The target is an isochorismatase-like domain-containing protein from Flammeovirgaceae.

Target sequence: MKKALIIIDVQNDYFEGGIYPQFNTTAIVEPTIKAIEKAKQEGILIVFIKHEAPEGFLVKGTEGSEIHADLQPYLKDGVIVTKTFANSFKETNLEAVLEENNVTDLIITGIMTQNCVTHTAISQESEKYNVTVVGNACTAPNEMVHNVALVALTERVTVINSIEDYK

Starting nanobody, numbered sequentially: QVKLQESGGGLVQPGESLTLSCAVSVRIDSLYGVGWYRQAPGKQREMVASINRDGGTRYLDSVKGRFTVSRDNTKNTVKLQMNSLKPEDTAIYYCNAAAEEFFLLSNYWGQGTQVTVSS

The two are predicted to dock like this:
């Protein structure tokens, strides 16, 4: 069984000082790094999804679109896939990267729980994988939106609290 | 719905100054971002200056130190002070606002105001 850790849109505009700060953003950084370090130790493919918009927020070429500083040291340990739609597979090379690495299992983290995380996790392209979403490494505009999205995801995918619960 | 109306564009000589103003139809402090984009003939629209909800500002590198963006929450206006204008600043300048709808951000645009710096 080959696994991939998919880290969705952990970018500056979602954090303090950005255009669209999310609920509890500082608290998702440590769980994200724990997932990356587990992936490095176990030979799990690491994929960083970077959303790049032509305007608004997460705008290509701006500081707001940069991946969070605490993740920057880990970029060399994975591949970066850029996207313009909520679904990380749509018009990207994500499926090709996963197939080249014989991936069967996806571990999904990132931002926003109800949007890019959900659209990727329940996408048609993800149906051929065993998908797990790691709740404490995701966030949304507020706590209620985050929790409702996680509950809705349980109907289609596995949802766990933290990477330590991954089996 | 957010409506935006720009004013203050015109023709100027290199080195002169202009102040652009944008009237916003809603309280600016209810928005996640306000700012200015520009589009020169044959070029893609680019962000010039913005103010996020907490008051932080961002600037295009080529205008940094020459342009200053500000907002007035009581008058619901966003301003762009443009100093030391250069011919490459010639463009249509658009006011932009980001508003949350259904926990997603949407962009709203004014119709634009022309700034021309003679060469």
């Amino acid at each position: 069984m080959k696994k991939a850790l998919i880290i969705i849109d952990v970018q500056n505009d979602y954090f303090e000082g950005g255009i669209y700060p999310q609920f509890n953003t500082t608290a998702i950084v440590e769980p994200t790094i724990k997932a990356i370090e587990k992936a490095k130790q176990e030979g799990i493919l690491i994929v960083f999804i970077k959303h790049e918009a032509p305007e608004g927020f997460l705008v290509k070429g701006t500081e707001g679109s940069e991946i969070h500083a605490d993740l920057q040291p880990y970029l060399k340990d994975g591949v970066i896939v850029t996207k313009t739609f909520a679904n990380s597979f749509k018009e990207t090379n994500l499926e090709a990267v996963l197939e080249e690495n014989n991936v069967t299992d996806l571990i999904i983290t990132g931002i926003m729980t109800q949007n890019c995380v959900t659209h990727t996790a329940i996408s048609q392209e993800s149906e051929k994988y065993n998908v797990t979403v790691v709740g404490n490494a995701c966030t949304a505009p507020n706590e209620m939106v985050h929790n409702v999205a996680l509950v809705a995801l349980t109907e289609r995918v596995t949802v766990i609290n933290s990477i330590e619960d991954y089996k | 719905q957010v409506k935006l109306q720009e004013s203050g564009g015109g023709l100027v000589q290199p080195g002169e100054s202009l102040t652009l103003s944008c009237a916003v139809s809603v309280r600016i402090d209810s928005l996640y971002g306000v700012g200015w984009y520009r589009q020169a003939p044959g070029k893609q629209r680019e962000m010039v200056a913005s103010i996020n909800r907490d008051g932080g500002t961002r600037y295009l590198d080529s205008v940094k130190g020459r342009f200053t963006v500000s907002r007035d929450n009581t008058k619901n206006t966003v301003k762009l002070q443009m100093n030391s204008l250069k011919p490459e600043d010639t463009a249509i300048y658009y006011c932009n606002a980001a508003a949350e709808e259904f926990f997603l951000l949407s962009n709203y645009w004014g119709q634009g105001t022309q700034v021309t710096v003679s060469s």

All structures and effects on binding here are a model's predictions, presumably reasonable but never measured.

Variant 1. In the starting parent, Tyr32 (CDR1) rests against target Tyr20, Leu105 (CDR3) meets target Tyr20 and Phe57, and Asn107 (CDR3) grazes target Glu55 and Gly56. What do Tyr32Ile, Leu105Lys and Asn107Thr do together?

Prediction: The variant is a much poorer predicted binder. Ile32 reaches target Ile19, Tyr20 and Phe57, and Lys105 and Thr107 hydrogen-bond to target Glu55. However, target Tyr20 loses its contact with binder position 105 and its hydrogen bond to the binder's Phe103 backbone, which may outweigh the gains.

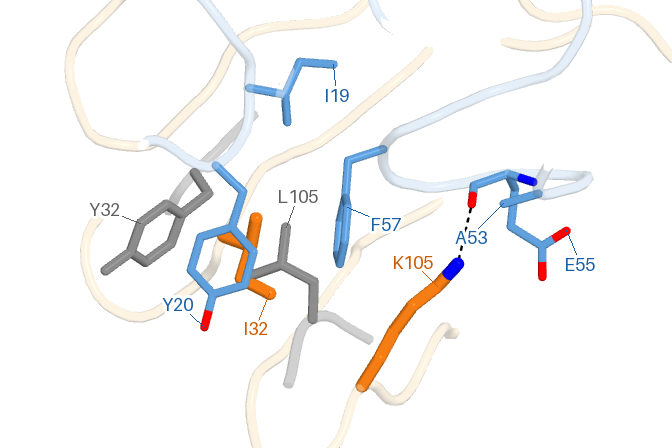
Leu105Lys and Tyr32Ile, old side chains gray and new ones orange, with target Ile19, Tyr20, Glu55 and Phe57 in blue. Each close-up shows one of several predicted models, with close polar atoms joined by dashes; the description keeps to bonds found in a majority of the models.

Variant 2. Binder Arg58 (CDR2) forms a salt bridge with target Asp13, while binder Tyr32 touches target Tyr20. How does Tyr32Ile with Arg58Thr fare?

Prediction: This pair gives a far poorer predicted binder, with no reliable placement on the target. Threonine cannot keep the salt bridge, but either edit could be responsible.

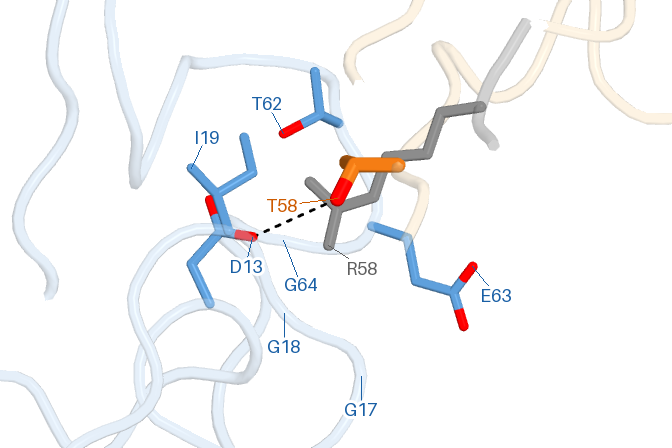
Arg58Thr with target Asp13, Ile19, Thr62 and Glu63.

Variant 3. Binder Asp54 (CDR2) brushes target Gly17. Binder Phe103 (CDR3) lies against target Pro141 and Val145, its backbone hydrogen-bonded to target Tyr20 and Gln114. What follows from Asp54Ala and Phe103Tyr?

Prediction: The result is a better predicted binder and becomes the parent. Tyr103 keeps the ring's packing and the backbone bonds, Ala54 makes no lasting contact, and binder Asn107 now engages target Glu55 and the Gly56 backbone. Removing a charge or adding a hydroxyl could help, but the two are not separated.

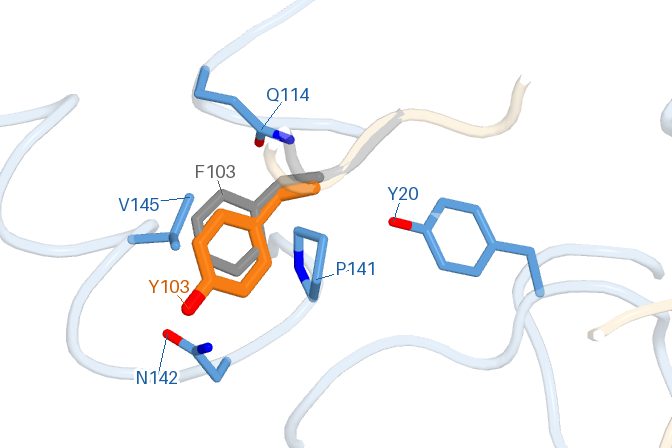
Phe103Tyr with target Tyr20, Gln114, Pro141 and Val145.

Variant 4. In CDR3, Tyr103 holds those same contacts, Leu104 touches target Asn115, and Leu105 meets target Tyr20 and Phe57. What about Tyr103Ser, Leu104Met and Leu105Met?

Prediction: A much poorer predicted binder results, and its position is uncertain. Serine probably cannot replace the ring against target Pro141 and Val145, though the flexible methionines may also contribute.

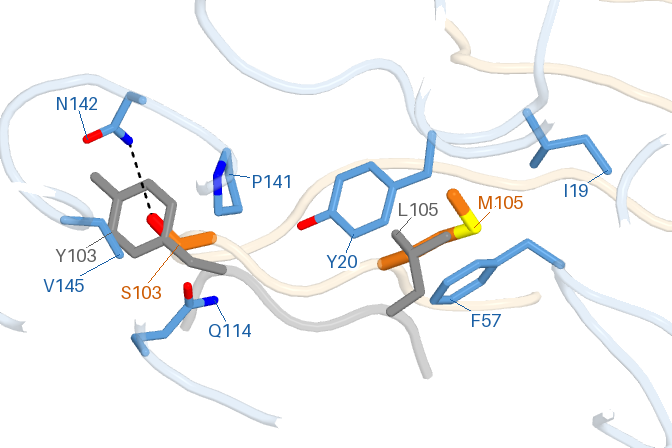
Tyr103Ser and Leu105Met with target Tyr20, Phe57, Pro141 and Val145.

Variant 5. With binder Tyr103 against target Pro141 and Val145, and binder Leu104 against target Asn115, what do Tyr103Lys and Leu104Tyr change?

Prediction: They make a far poorer predicted binder, lacking a dependable docking. A charge on a nonpolar patch or extra bulk beside it could be the cause.

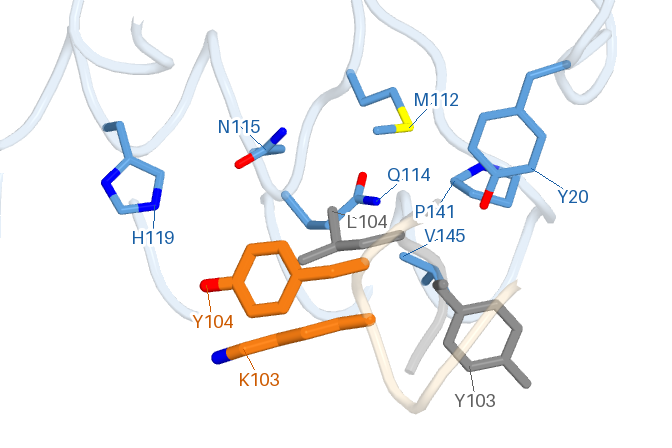
Tyr103Lys and Leu104Tyr, laid onto the parent's pose, with target Gln114, Asn115, Pro141 and Val145.

Variant 6. The parent's Tyr32 touches target Ile19 and Tyr20, its Tyr103 covers target Pro141 and Val145, and its Asn107 bonds to the target's Gly56 backbone. How do Tyr32Leu, Tyr103Met and Asn107Arg compare?

Prediction: The variant is a much poorer predicted binder, with no trustworthy contacts to read. Losing two aromatic rings is a plausible cost, but the arginine cannot be excluded.

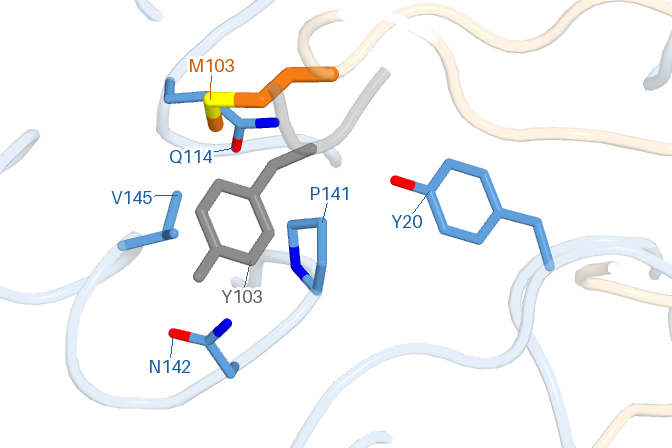
Tyr103Met with target Tyr20, Gln114, Pro141 and Val145.

Variant 7. Binder Gly33 (CDR1) has no consistent contact with the target. What does Gly33Ala do?

Prediction: This single edit yields a better predicted binder and is carried forward. Ala33 meets target Ile19, suggesting that its methyl fills a small hydrophobic gap. It may also steady the loop.

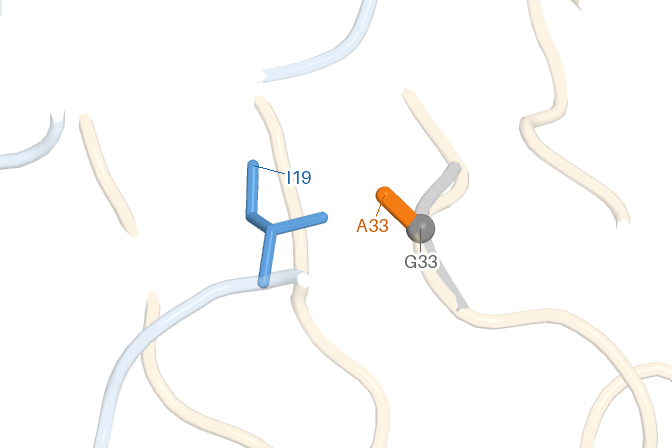
Gly33Ala with target Ile19.

Variant 8. Binder Arg58 pairs with target Asp13, and binder Glu100 (CDR3) both touches and hydrogen-bonds to target Tyr20. What is the effect of Arg58Lys and Glu100Asp?

Prediction: Although both charges are conserved, this is a far poorer predicted binder that cannot be placed with confidence. Reach and geometry probably matter at one or both positions, since aspartate is shorter and lysine lacks arginine's broad tip.

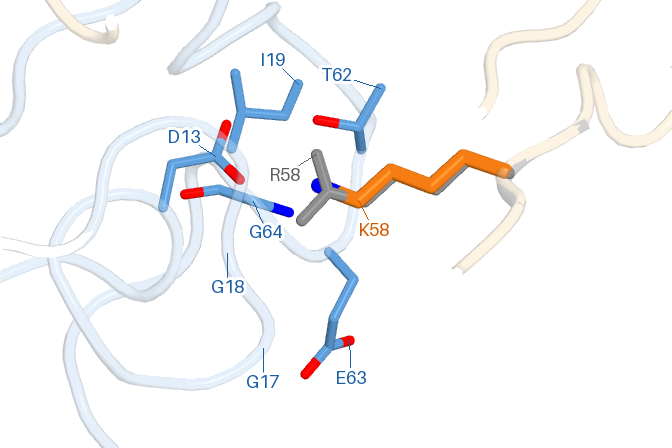
Arg58Lys, laid onto the parent's pose, with target Asp13, Thr62 and Glu63.

Variant 9. Binder Tyr32 lies on target Ile19 and Tyr20, binder Arg58 pairs with target Asp13, and binder Ala98 (CDR3) makes no stable contact. What comes of Tyr32Asn, Arg58Tyr and Ala98Val?

Prediction: Together they give a better predicted binder, the new parent. Asn32 touches target Ile19 and hydrogen-bonds to its backbone, Tyr58 rests on target Thr62, and Val98 reaches target Gly56. In the binder's framework, Arg45 gains a salt bridge to target Glu55 and Met47 meets target Val59. Broader contact seems to outweigh losing the Asp13 bridge and binder Asn52's touch on target Ile19, though no edit can be credited alone.

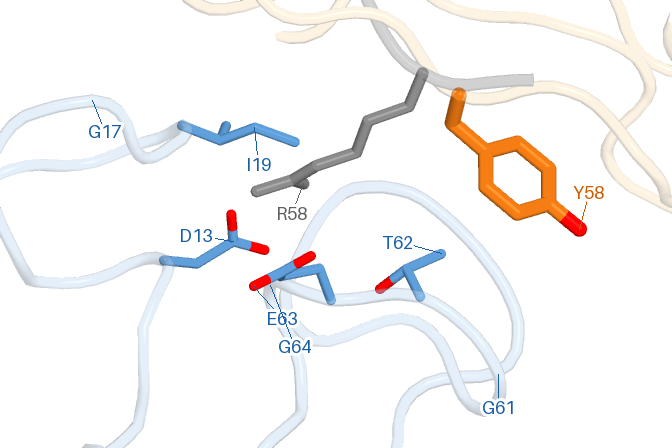
Arg58Tyr with target Asp13, Gly61, Thr62 and Glu63.

Variant 10. Binder Asn32 now sits against target Ile19 and bonds to its backbone. How does Asn32Ile fare?

Prediction: It is a much poorer predicted binder. Ile32 touches target Ile19 and Tyr20, but the hydrogen bond disappears, as does binder Ala33's contact with target Ile19. A branched, wholly nonpolar side chain seems ill suited here despite its hydrophobic neighbors.

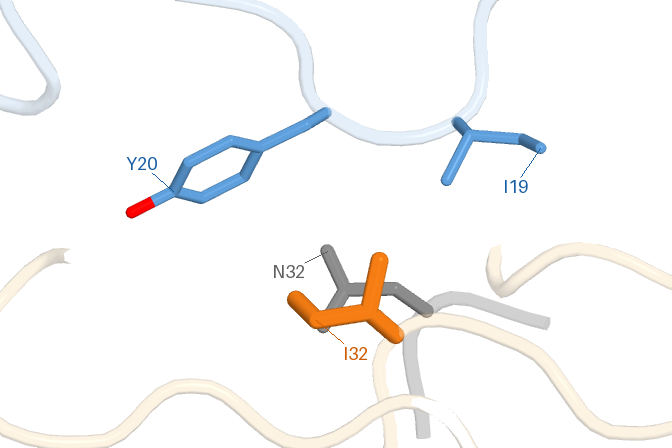
Asn32Ile with target Ile19 and Tyr20.

Variant 11. In this parent, Ala54 contacts target Gly17 and Asn107 only skims target Glu55 and Gly56. What do Ala54Ile and Asn107Val bring?

Prediction: They produce a poorer predicted binder. Both new side chains keep similar contacts, while binder Arg45 loses its salt bridge to target Glu55. That loss may matter, but the local contacts do not explain it.

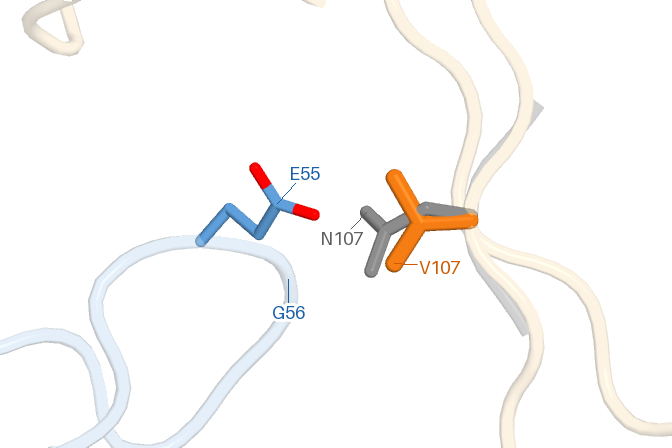
Asn107Val with target Glu55 and Gly56.

Variant 12. What happens when Asn32Arg replaces the binder amide that bonds to the backbone of target Ile19?

Prediction: The variant is a comparable predicted binder, so the parent stays. Arg32 lies against target Ile19 and Tyr20 without the hydrogen bond, suggesting that a long side chain with a polar end can do without it.

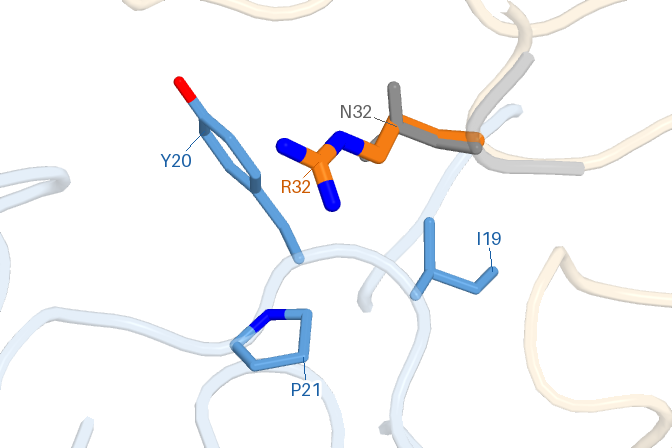
Asn32Arg with target Ile19, Tyr20 and Pro21.

Variant 13. Binder Asn32 bonds to target Ile19, and binder Asn107 lightly touches target Glu55 and Gly56. What about Asn32Val with Asn107Lys?

Prediction: The outcome is a far poorer predicted binder with no settled orientation. Valine may share isoleucine's difficulty at position 32, although the lysine's part is unknown.

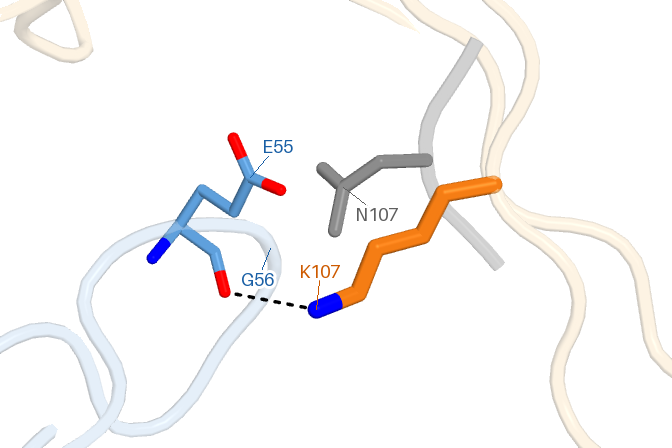
Asn107Lys with target Glu55 and Gly56.

Variant 14. Given binder Asn32's packing and hydrogen bond with target Ile19, what does Asn32Leu do?

Prediction: Leucine makes a poorer predicted binder. It touches target Tyr20 in place of Ile19. The cost is smaller than with isoleucine, perhaps because leucine branches farther from the backbone.

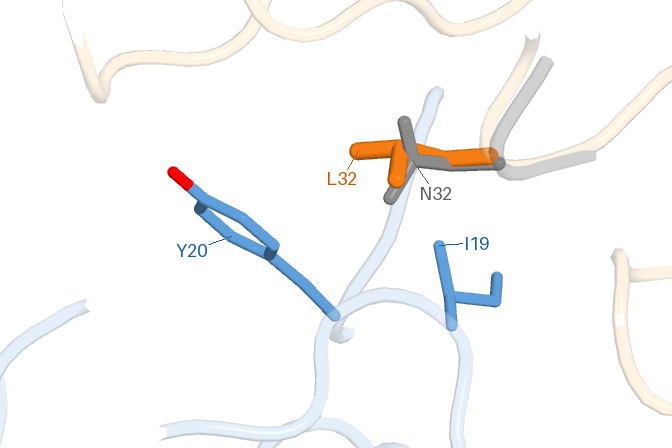
Asn32Leu with target Ile19 and Tyr20.

Variant 15. On the binder, Asn52 (CDR2) bonds to the target's Gly17 backbone, Tyr58 rests on target Thr62, and Leu105 meets target Tyr20 and Phe57. How do Asn52Phe, Tyr58Arg and Leu105Tyr fare?

Prediction: This combination is a poorer predicted binder. Arg58 regains the bridge to target Asp13 and Phe52 touches target Ile19, but the Gly17 bond goes and Tyr105 keeps only target Phe57. Binder Arg45 and Met47 also lose their contacts, and these losses together probably exceed the gains.

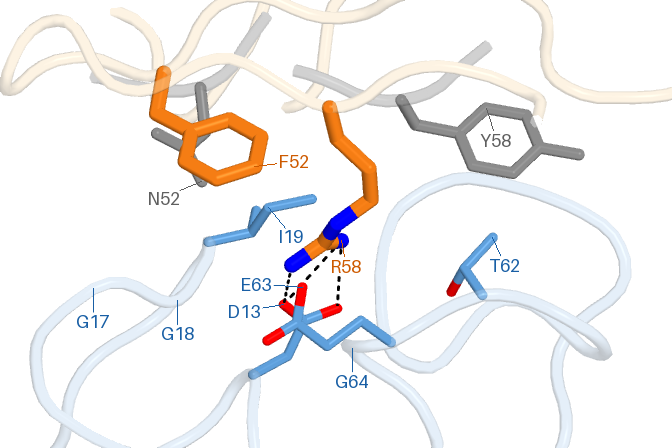
Tyr58Arg and Asn52Phe with target Asp13, Gly17, Ile19 and Thr62.

Variant 16. Asn32Gln lengthens the binder side chain that bonds to target Ile19 by one carbon. What results?

Prediction: As a predicted binder it is about equal to the parent, which is retained. Gln32 still touches target Ile19 but lacks the hydrogen bond, so polar character seems to count for more than that particular bond.

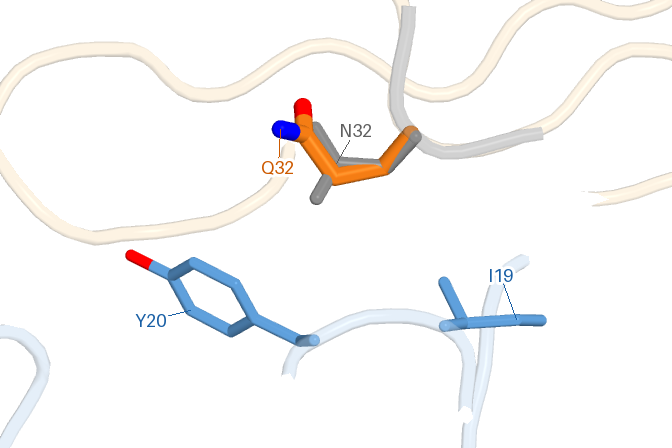
Asn32Gln with target Ile19 and Tyr20.

The best design overall is variant 9, a far better predicted binder than the start, with a confidently modelled interface. It carries Tyr32Asn, Gly33Ala, Asp54Ala, Arg58Tyr, Ala98Val and Phe103Tyr.

Final sequence: QVKLQESGGGLVQPGESLTLSCAVSVRIDSLNAVGWYRQAPGKQREMVASINRAGGTYYLDSVKGRFTVSRDNTKNTVKLQMNSLKPEDTAIYYCNAVAEEFYLLSNYWGQGTQVTVSS

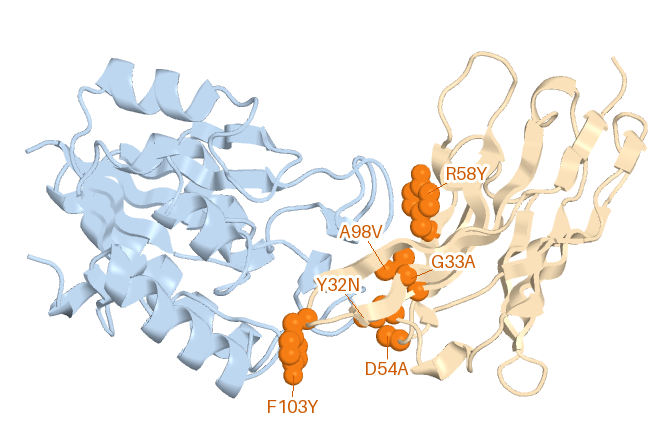
The final complex, target pale blue and binder pale orange, with side chains that differ from the start as orange spheres.

The predictions favor a binder that covers the target loops around Ile19, Tyr20 and Glu55 to Phe57. Beside target Ile19, they favor alanine at binder position 33 and a polar-ended side chain at 32: asparagine, glutamine or arginine. In CDR3, they favor keeping Glu100 and Leu105 against target Tyr20, Leu104 against target Asn115, and an aromatic ring at 103 over target Pro141 and Val145, though this evidence comes from combined edits.

The favored design also keeps binder Asn52 bonded to target Gly17, and framework Tyr37, Arg45 and Trp109 around target Glu55. Binder Tyr58 and Val98 are supported as a group with Asn32, and a salt bridge to target Asp13 appears dispensable in that setting. The predictions argue against aliphatic side chains at 32, and against combinations that remove the ring at 103 or give up CDR3 contacts with target Tyr20.